# Side-chain replacements in a minibinder for a bacterial (p)ppGpp synthetase/hydrolase

The surface this binder covers is a largely helical patch of leucines, alanines and other nonpolar residues, bordered by charged side chains and a proline-bearing loop. It belongs to a bacterial bifunctional (p)ppGpp synthetase/guanosine-3',5'-bis(diphosphate) 3'-pyrophosphohydrolase.

Target sequence: MSTLEKALALAARYHEGQVDRSGQPYILHPLRLMMQLDDPSHQMIALLHDVVEDTPITLKDLEREGFSESVLSVVDLLTHRAEDSYEDYIARLKPNRVARKIKLLDLIDNMDVRRLDHVPDERDWARMQRYQRAWATLNDLPSV

Starting binder, 64 residues: MTFFEQLVAFLRFEAEDEEEFEEFEAEVRAEVAAEGLADGDDEDTELRKIRILIRILREFQRRR

Here is the predicted structure of the unmutated complex.
């Protein structure tokens, strides 16, 4: 059975060399999410939530590392895949309370403009709009 | 650099100021040394160090 410290170590290894849009080590993003959670399984999910999406590592690889099906099912819900529209992805994860909670934290962290290392361009604003719409959907608010 | 050392270095970016980071780092390294882990870098030792890191990080978060 895997542990929180193993999840952090593996996430750091899998994201090694990746940077966010401000040039900071990518691992700081899942770490910030983990720090806002109290349940160890939620913390492990947050640490691993982008591993399948952003690295060559698969859910089977994570299963072999000893992460439970309950953790990995939520990581799966949080993984946006090319065959899904972003809206369908958000709609699919929304009914799962753990996925919804973690995705809300994820969206807030991703919309933090302090993490941009440049004046926002058209692509940045389109991305921010997509994130704001998802955030509104998950909070049951009207989006424009 | 080991994963433990990378994580400690990265956490400088998350501290509110240099004084907070220095206090955090000192507590982590004191506990690592107290548990006899300071000179090891095998996987088990690294995981034990990371467990200490997470615990102290959570303690510092509660101070905010």
């Amino acid at each position: 059975m895997s542990t929180l410290e193993k999840a952090l170590a593996l996430a750091a290894r899998y994201h090694e060399g990746q940077v966010d849009r401000s040039g900071q080590p990518y691992i700081l993003h899942p770490l910030r999410l983990m720090m806002q959670l109290d349940d160890p399984s939620h913390q492990m999910i947050a640490l691993l939530h982008d591993v399948v999406e952003d690295t060559p590592i698969t859910l089977k690889d994570l299963e072999r590392e000893g992460f439970s099906e309950s953790v990995l099912s939520v990581v799966d819900l949080l993984t946006h895949r090319a065959e899904d529209s972003y809206e369908d992805y958000i709609a699919r994860l929304k009914p799962n309370r753990v996925a919804r909670k973690i995705k809300l934290l994820d969206l807030i962290d991703n919309m933090d403009v302090r993490r941009l290392d440049h004046v926002p361009d058209e692509r940045d604003w389109a991305r921010m709009q997509r994130y704001q719409r998802a955030w509104a959907t998950l909070n049951d608010l009207p989006s424009v | 650099m080991t994963f433990f050392e990378q994580l400690v270095a990265f956490l400088r970016f998350e501290a509110e100021d240099e004084e907070e980071f220095e206090e955090f780092e000192a507590e982590v390294r004191a506990e690592v040394a107290a548990e006899g882990l300071a000179d090891g870098d095998d996987e088990d030792t690294e995981l034990r160090k990371i467990r200490i890191l997470i615990r102290i990080l959570r303690e510092f978060q509660r101070r905010r």

The binder meets the target with helices 1 and 3. Every structure and outcome here is a computer prediction, and none has been measured. Each variant is made from the incumbent, the best design so far, and compared with it.

## 1. I50N

Judged against the incumbent, the I50N variant's predicted hold on the target is far looser. Binder I50, on helix 3, rests against target E5, L8 and A9, while the variant has no reliable bound arrangement. A polar amide probably suits this mostly nonpolar spot poorly.

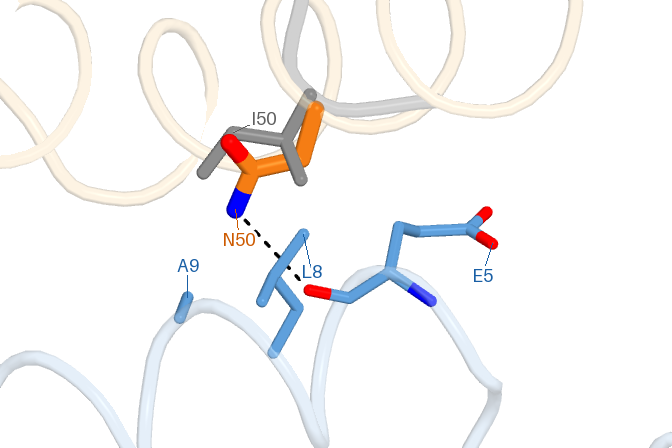
I50N beside target E5, L8 and A9, with the old side chain gray, the new one orange and target residues blue. These views use one predicted model apiece and draw its polar contacts as dashes; a bond that most other predictions lack is treated as absent in the text.

## 2. I54D

The computed verdict on I54D is greatly reduced binding. One turn along helix 3, binder I54 lies against target L4, E5 and L8. With aspartate, the binder cannot be placed with confidence, plausibly because burying a charge beside two leucines is costly.

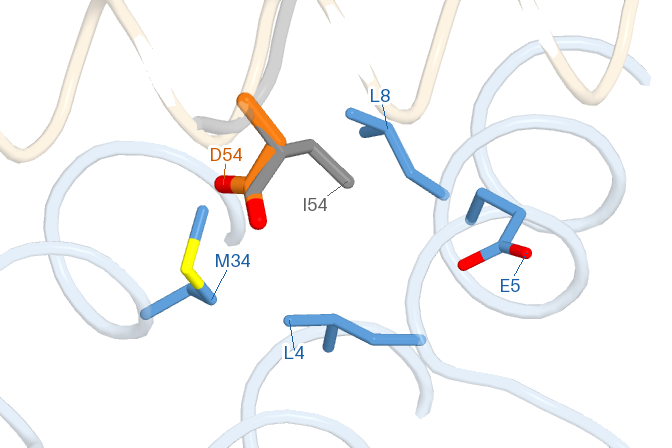
I54D overlaid on the incumbent's pose, with target L4, E5, L8 and M34.

## 3. R51M

Given R51M, the variant is expected to fall far short of the incumbent in binding the target. Binder R51, on helix 3, lies along target E5 and forms a salt bridge with it. Methionine offers length without charge, which may be why no dependable pose emerges.

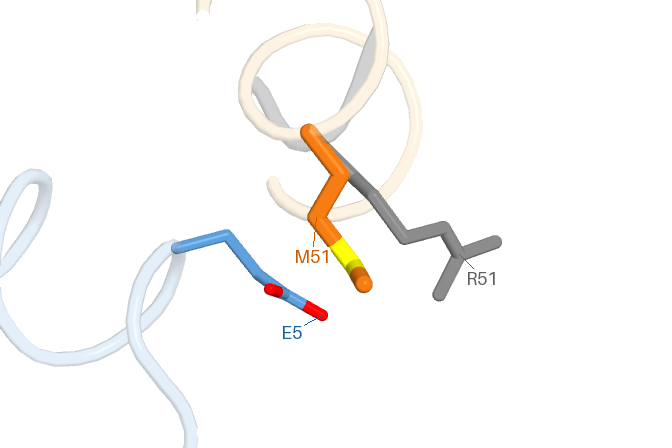
R51M overlaid on the incumbent's pose, with target E5.

## 4. R51W

With R51W, predicted affinity for the target worsens sharply. The bound arrangement is again uncertain. Neither a flexible nonpolar chain nor a large ring stands in for arginine, suggesting that the charge pairing with target E5 matters.

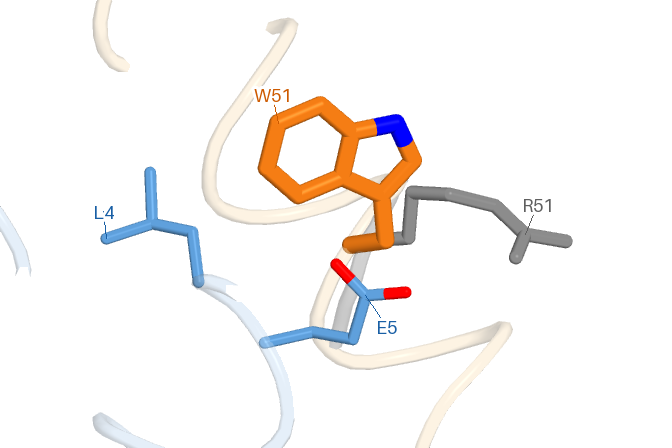
R51W overlaid on the incumbent's pose, with target L4 and E5.

## 5. L7V

The L7V variant's modelled affinity is much lower than the incumbent's. Binder L7 reaches from helix 1 to target L8, but the variant settles into no convincing pose. Valine is shorter and less comfortable in a helix, and either property could be responsible.

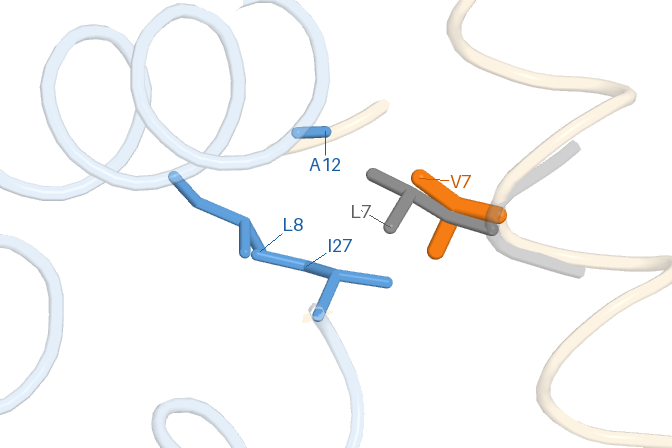
L7V overlaid on the incumbent's pose, with target L8, A12 and I27.

## 6. E14D

Against the incumbent, E14D gives a far looser predicted hold. Binder E14, on helix 1, both leans on target R32 and forms a salt bridge with it. Aspartate keeps the bridge but leans on target L28 instead.

Elsewhere, binder I50 loses target L8 and A9, binder F3 moves onto them from target R13, and binder R58 gains a hydrogen bond to target Q43. The shorter acid may preserve its charge pair at the price of shifting the interface.

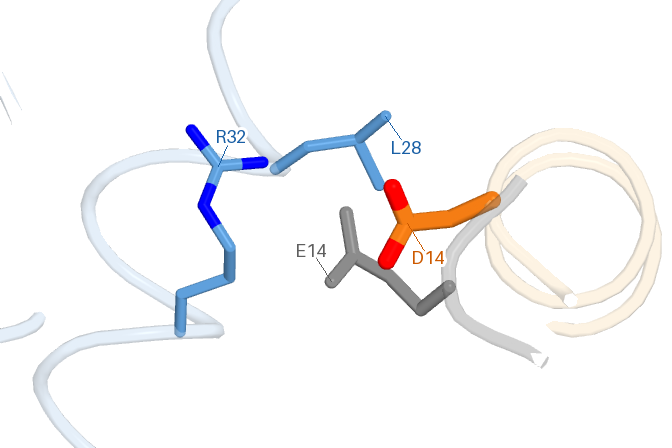
E14D with target L28 and R32.

## 7. L47E

The verdict on L47E is a steep reduction in predicted binding. Binder L47, on helix 3, sits against target E5 and K6, and the variant has no trustworthy placement. Glutamate might pair with the lysine, but it also brings a like charge close to target E5 and probably sacrifices nonpolar contact.

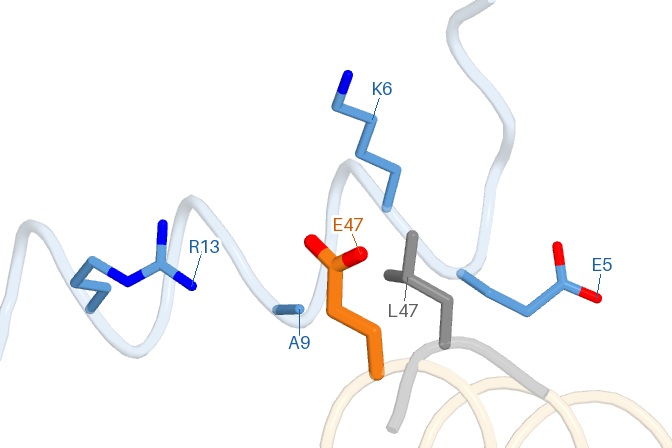
L47E with target E5, K6, A9 and R13.

## 8. I54L

Given I54L, the variant is expected to roughly equal the incumbent in binding. Leucine keeps target L4, E5 and L8 and adds M34, while binder L7 gains target L31. However, binder I50 gives up target L8 and A9 to binder F3, which leaves target R13. Position 54 seems to tolerate another aliphatic shape, though the incumbent keeps its isoleucine.

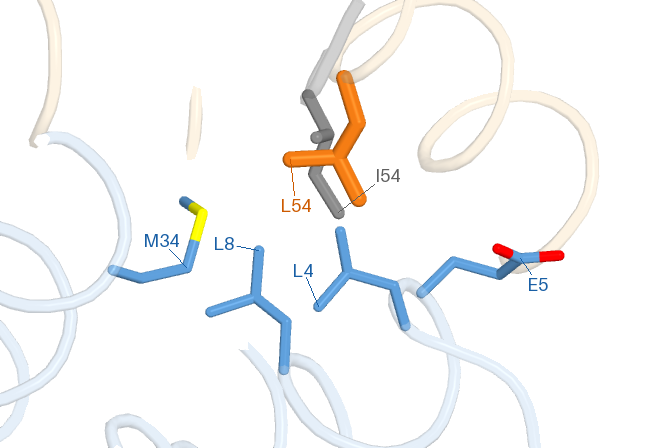
I54L with target L4, E5, L8 and M34.

## 9. F13W

With F13W, computed affinity worsens greatly. Binder F13, on helix 1, presses against target P25 and L28, whereas tryptophan only grazes target Q24. Binder F3 also loses target R13, binder I50 loses target A9, and binder R58 loses its hydrogen bond to the backbone of target L37. The larger ring apparently fits poorly beside the loop.

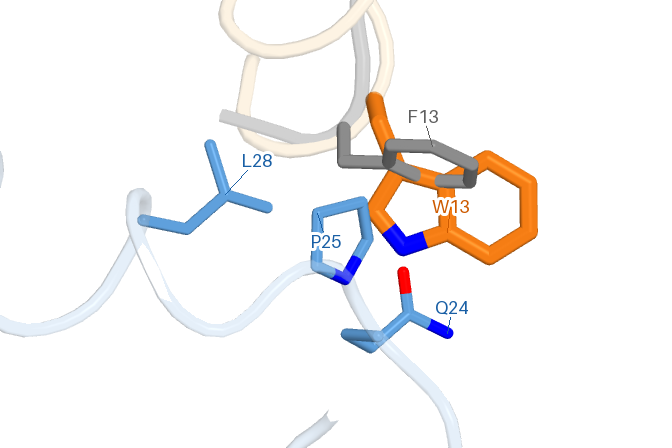
F13W with target Q24, P25 and L28.

## 10. L47M

The L47M variant's predicted affinity is lower than the incumbent's. Methionine still meets target E5 and K6, but nearby binder I50 loses target L8. Leucine's branched shape may seat this part of helix 3 better than a flexible chain does.

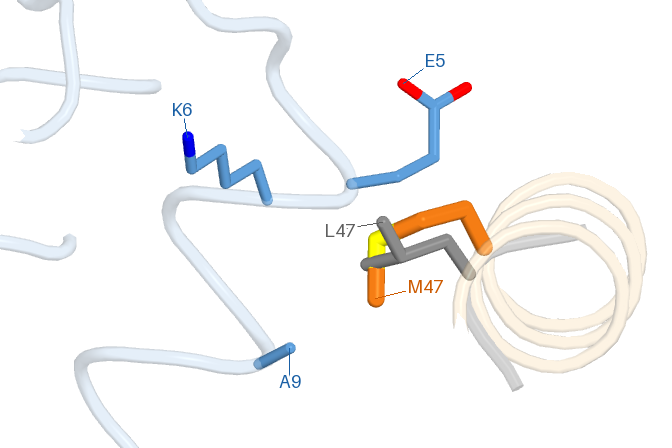
L47M with target E5, K6 and A9.

## 11. L47R

Judged against the incumbent, the L47R variant's modelled hold is far looser. Leucine's contacts with target E5 and K6 give way to an uncertain pose. Both charges fare much worse here and methionine costs less, so the position probably favors nonpolar contact with the carbon stems of those charged target residues.

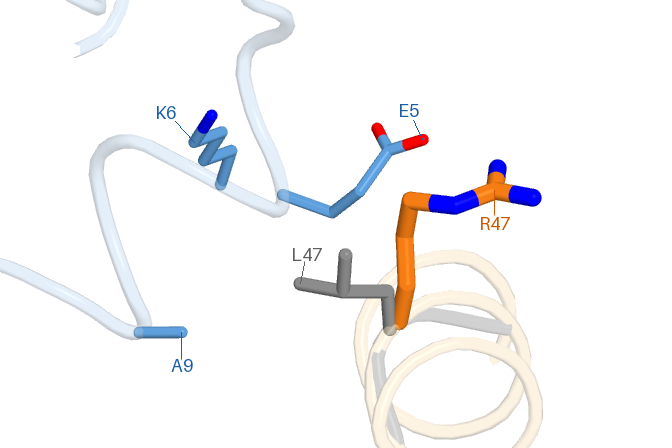
L47R overlaid on the incumbent's pose, with target E5, K6 and A9.

## 12. F10A

The computed verdict on F10A is improved binding. Binder F10, on helix 1, spans target P25, I27 and L28, and alanine retains P25. Binder F3 gains target A9, binder F13 loses target L28, and binder R58 trades its salt bridge with target D38 for contact with target M35.

The contacts alone do not explain the gain, though removing a bulky ring may let the helices settle more comfortably. This variant becomes the incumbent.

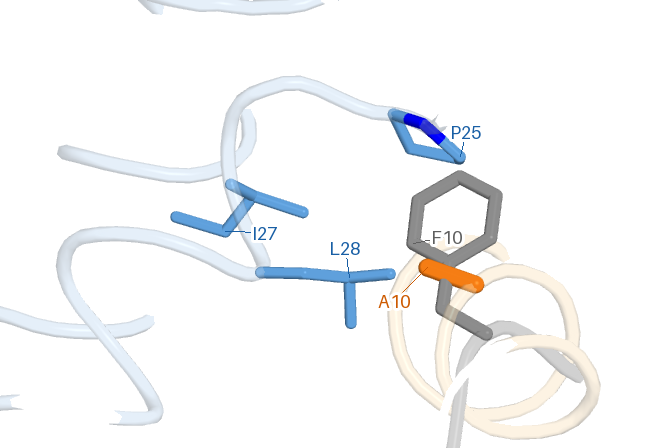
F10A with target P25, I27 and L28.

## 13. F3P

Given F3P, the variant is expected to surpass the incumbent in binding the target. Binder F3, at the start of helix 1, contacts target A9 and R13. Proline keeps only A9, while binder L7 gains target I27. Proline is generally well tolerated in a helix's first turn, and a smaller side chain may let this helix sit closer. F3P joins F10A in the incumbent.

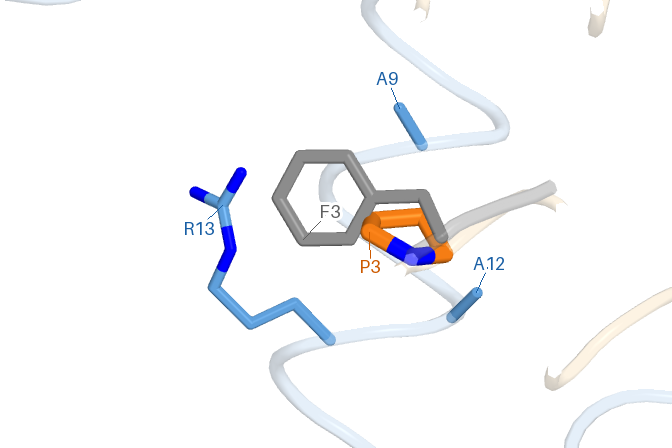
F3P with target A9, A12 and R13.

## 14. I50Y

With I50Y, predicted affinity is roughly maintained. Tyrosine keeps target E5, L8 and A9 and also reaches A12. Binder P3 shifts from target A9 to A12, and binder L11 and F13 gain target L28, but binder L7 loses target A12 and binder R58 loses target M35. Unlike asparagine, the ring presumably supplies enough nonpolar surface. The incumbent retains I50.

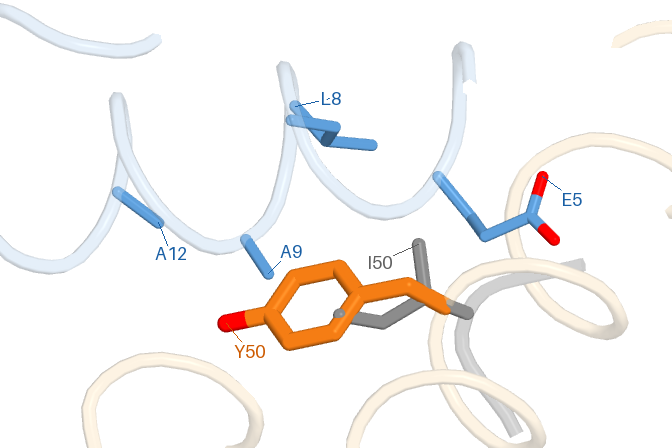
I50Y with target E5, L8, A9 and A12.

## 15. P3V

The P3V variant's modelled affinity is about the same as the incumbent's. Valine touches target A9 just as proline does. This suggests that the earlier gain at binder position 3 owes more to reduced bulk than to proline's rigid backbone. Proline stays.

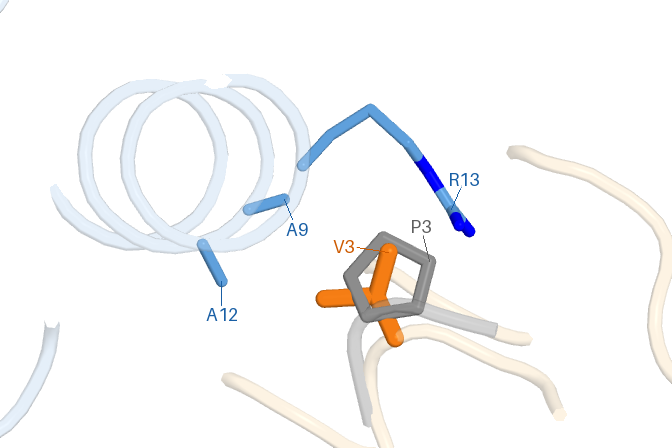
P3V with target A9, A12 and R13.

## 16. M1F

Against the incumbent, the M1F variant's predicted hold is neither appreciably firmer nor looser. Binder position 1 lies in the loop before helix 1, where either side chain merely brushes target E16. It is probably too peripheral to matter much, and methionine remains.

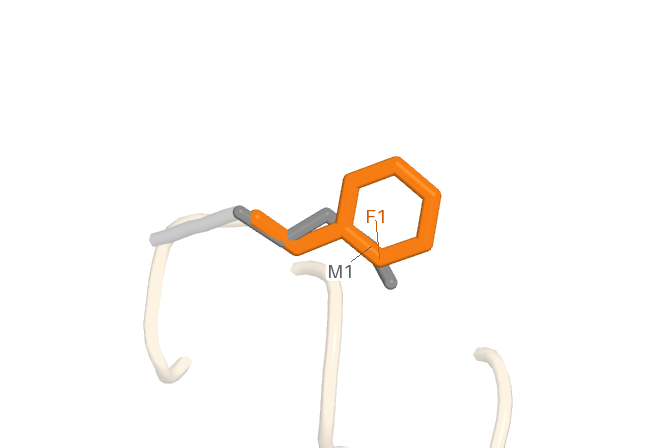
M1F, with no target residue near enough to be drawn.

## 17. Q6M

The computed verdict on Q6M is essentially unchanged binding. Binder Q6, on helix 1, lies against target E16, and methionine does the same. The contact therefore seems not to depend on glutamine's amide, and the incumbent stands.

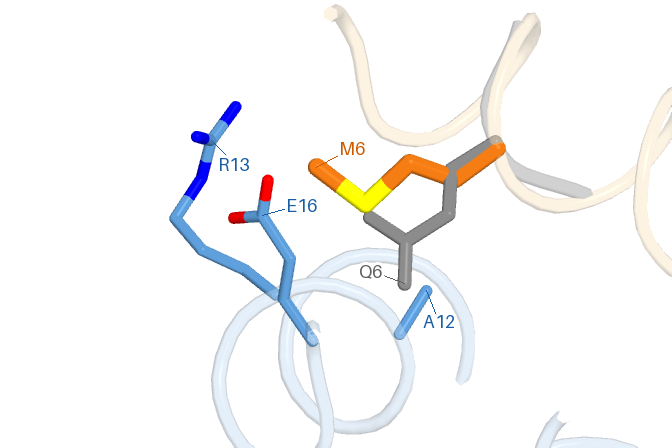
Q6M with target A12, R13 and E16.

## What this target wants from a binder

The best design overall carries F3P/F10A and is predicted to bind far better than the start, with a confidently modelled interface.

Final sequence: MTPFEQLVAALRFEAEDEEEFEEFEAEVRAEVAAEGLADGDDEDTELRKIRILIRILREFQRRR

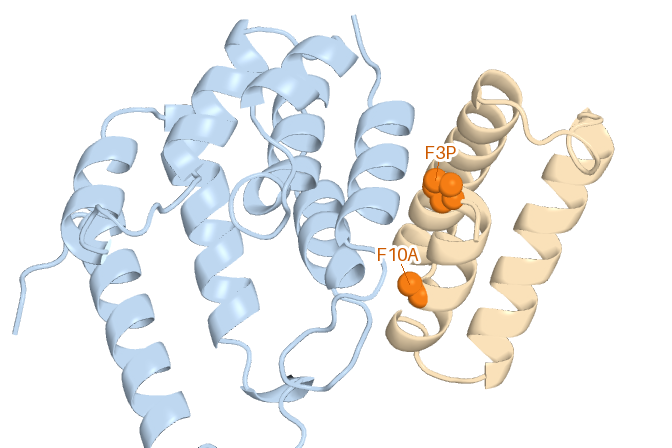
The final complex, with the target pale blue, the binder pale orange and the F3P/F10A side chains as orange spheres.

On binder helix 3, the predictions favor leucine at 47 against target E5 and K6, and arginine at 51 paired with target E5. Around target L8 they favor substantial nonpolar surface: isoleucine or tyrosine at binder position 50, and isoleucine or leucine at 54.

On helix 1, they favor compact residues at 3 (proline or valine) and at 10, where alanine meets target P25 and L28 in the final model. They also prefer leucine at 7, phenylalanine at 13 beside the target's loop, and glutamate at 14 to reach target R32. Binder L11, L57, R58 and Q61 complete the interface around target L31, M35 and Q43, but their preferences are untested.

The predictions argue against charge or methionine at binder position 47, small polar or acidic residues at 50 and 54, loss of the positive charge at 51, shorter side chains at 7 and 14, and a larger ring at 13. Fit appears to matter more than bulk, since both predicted improvements come from replacing a phenylalanine with something smaller.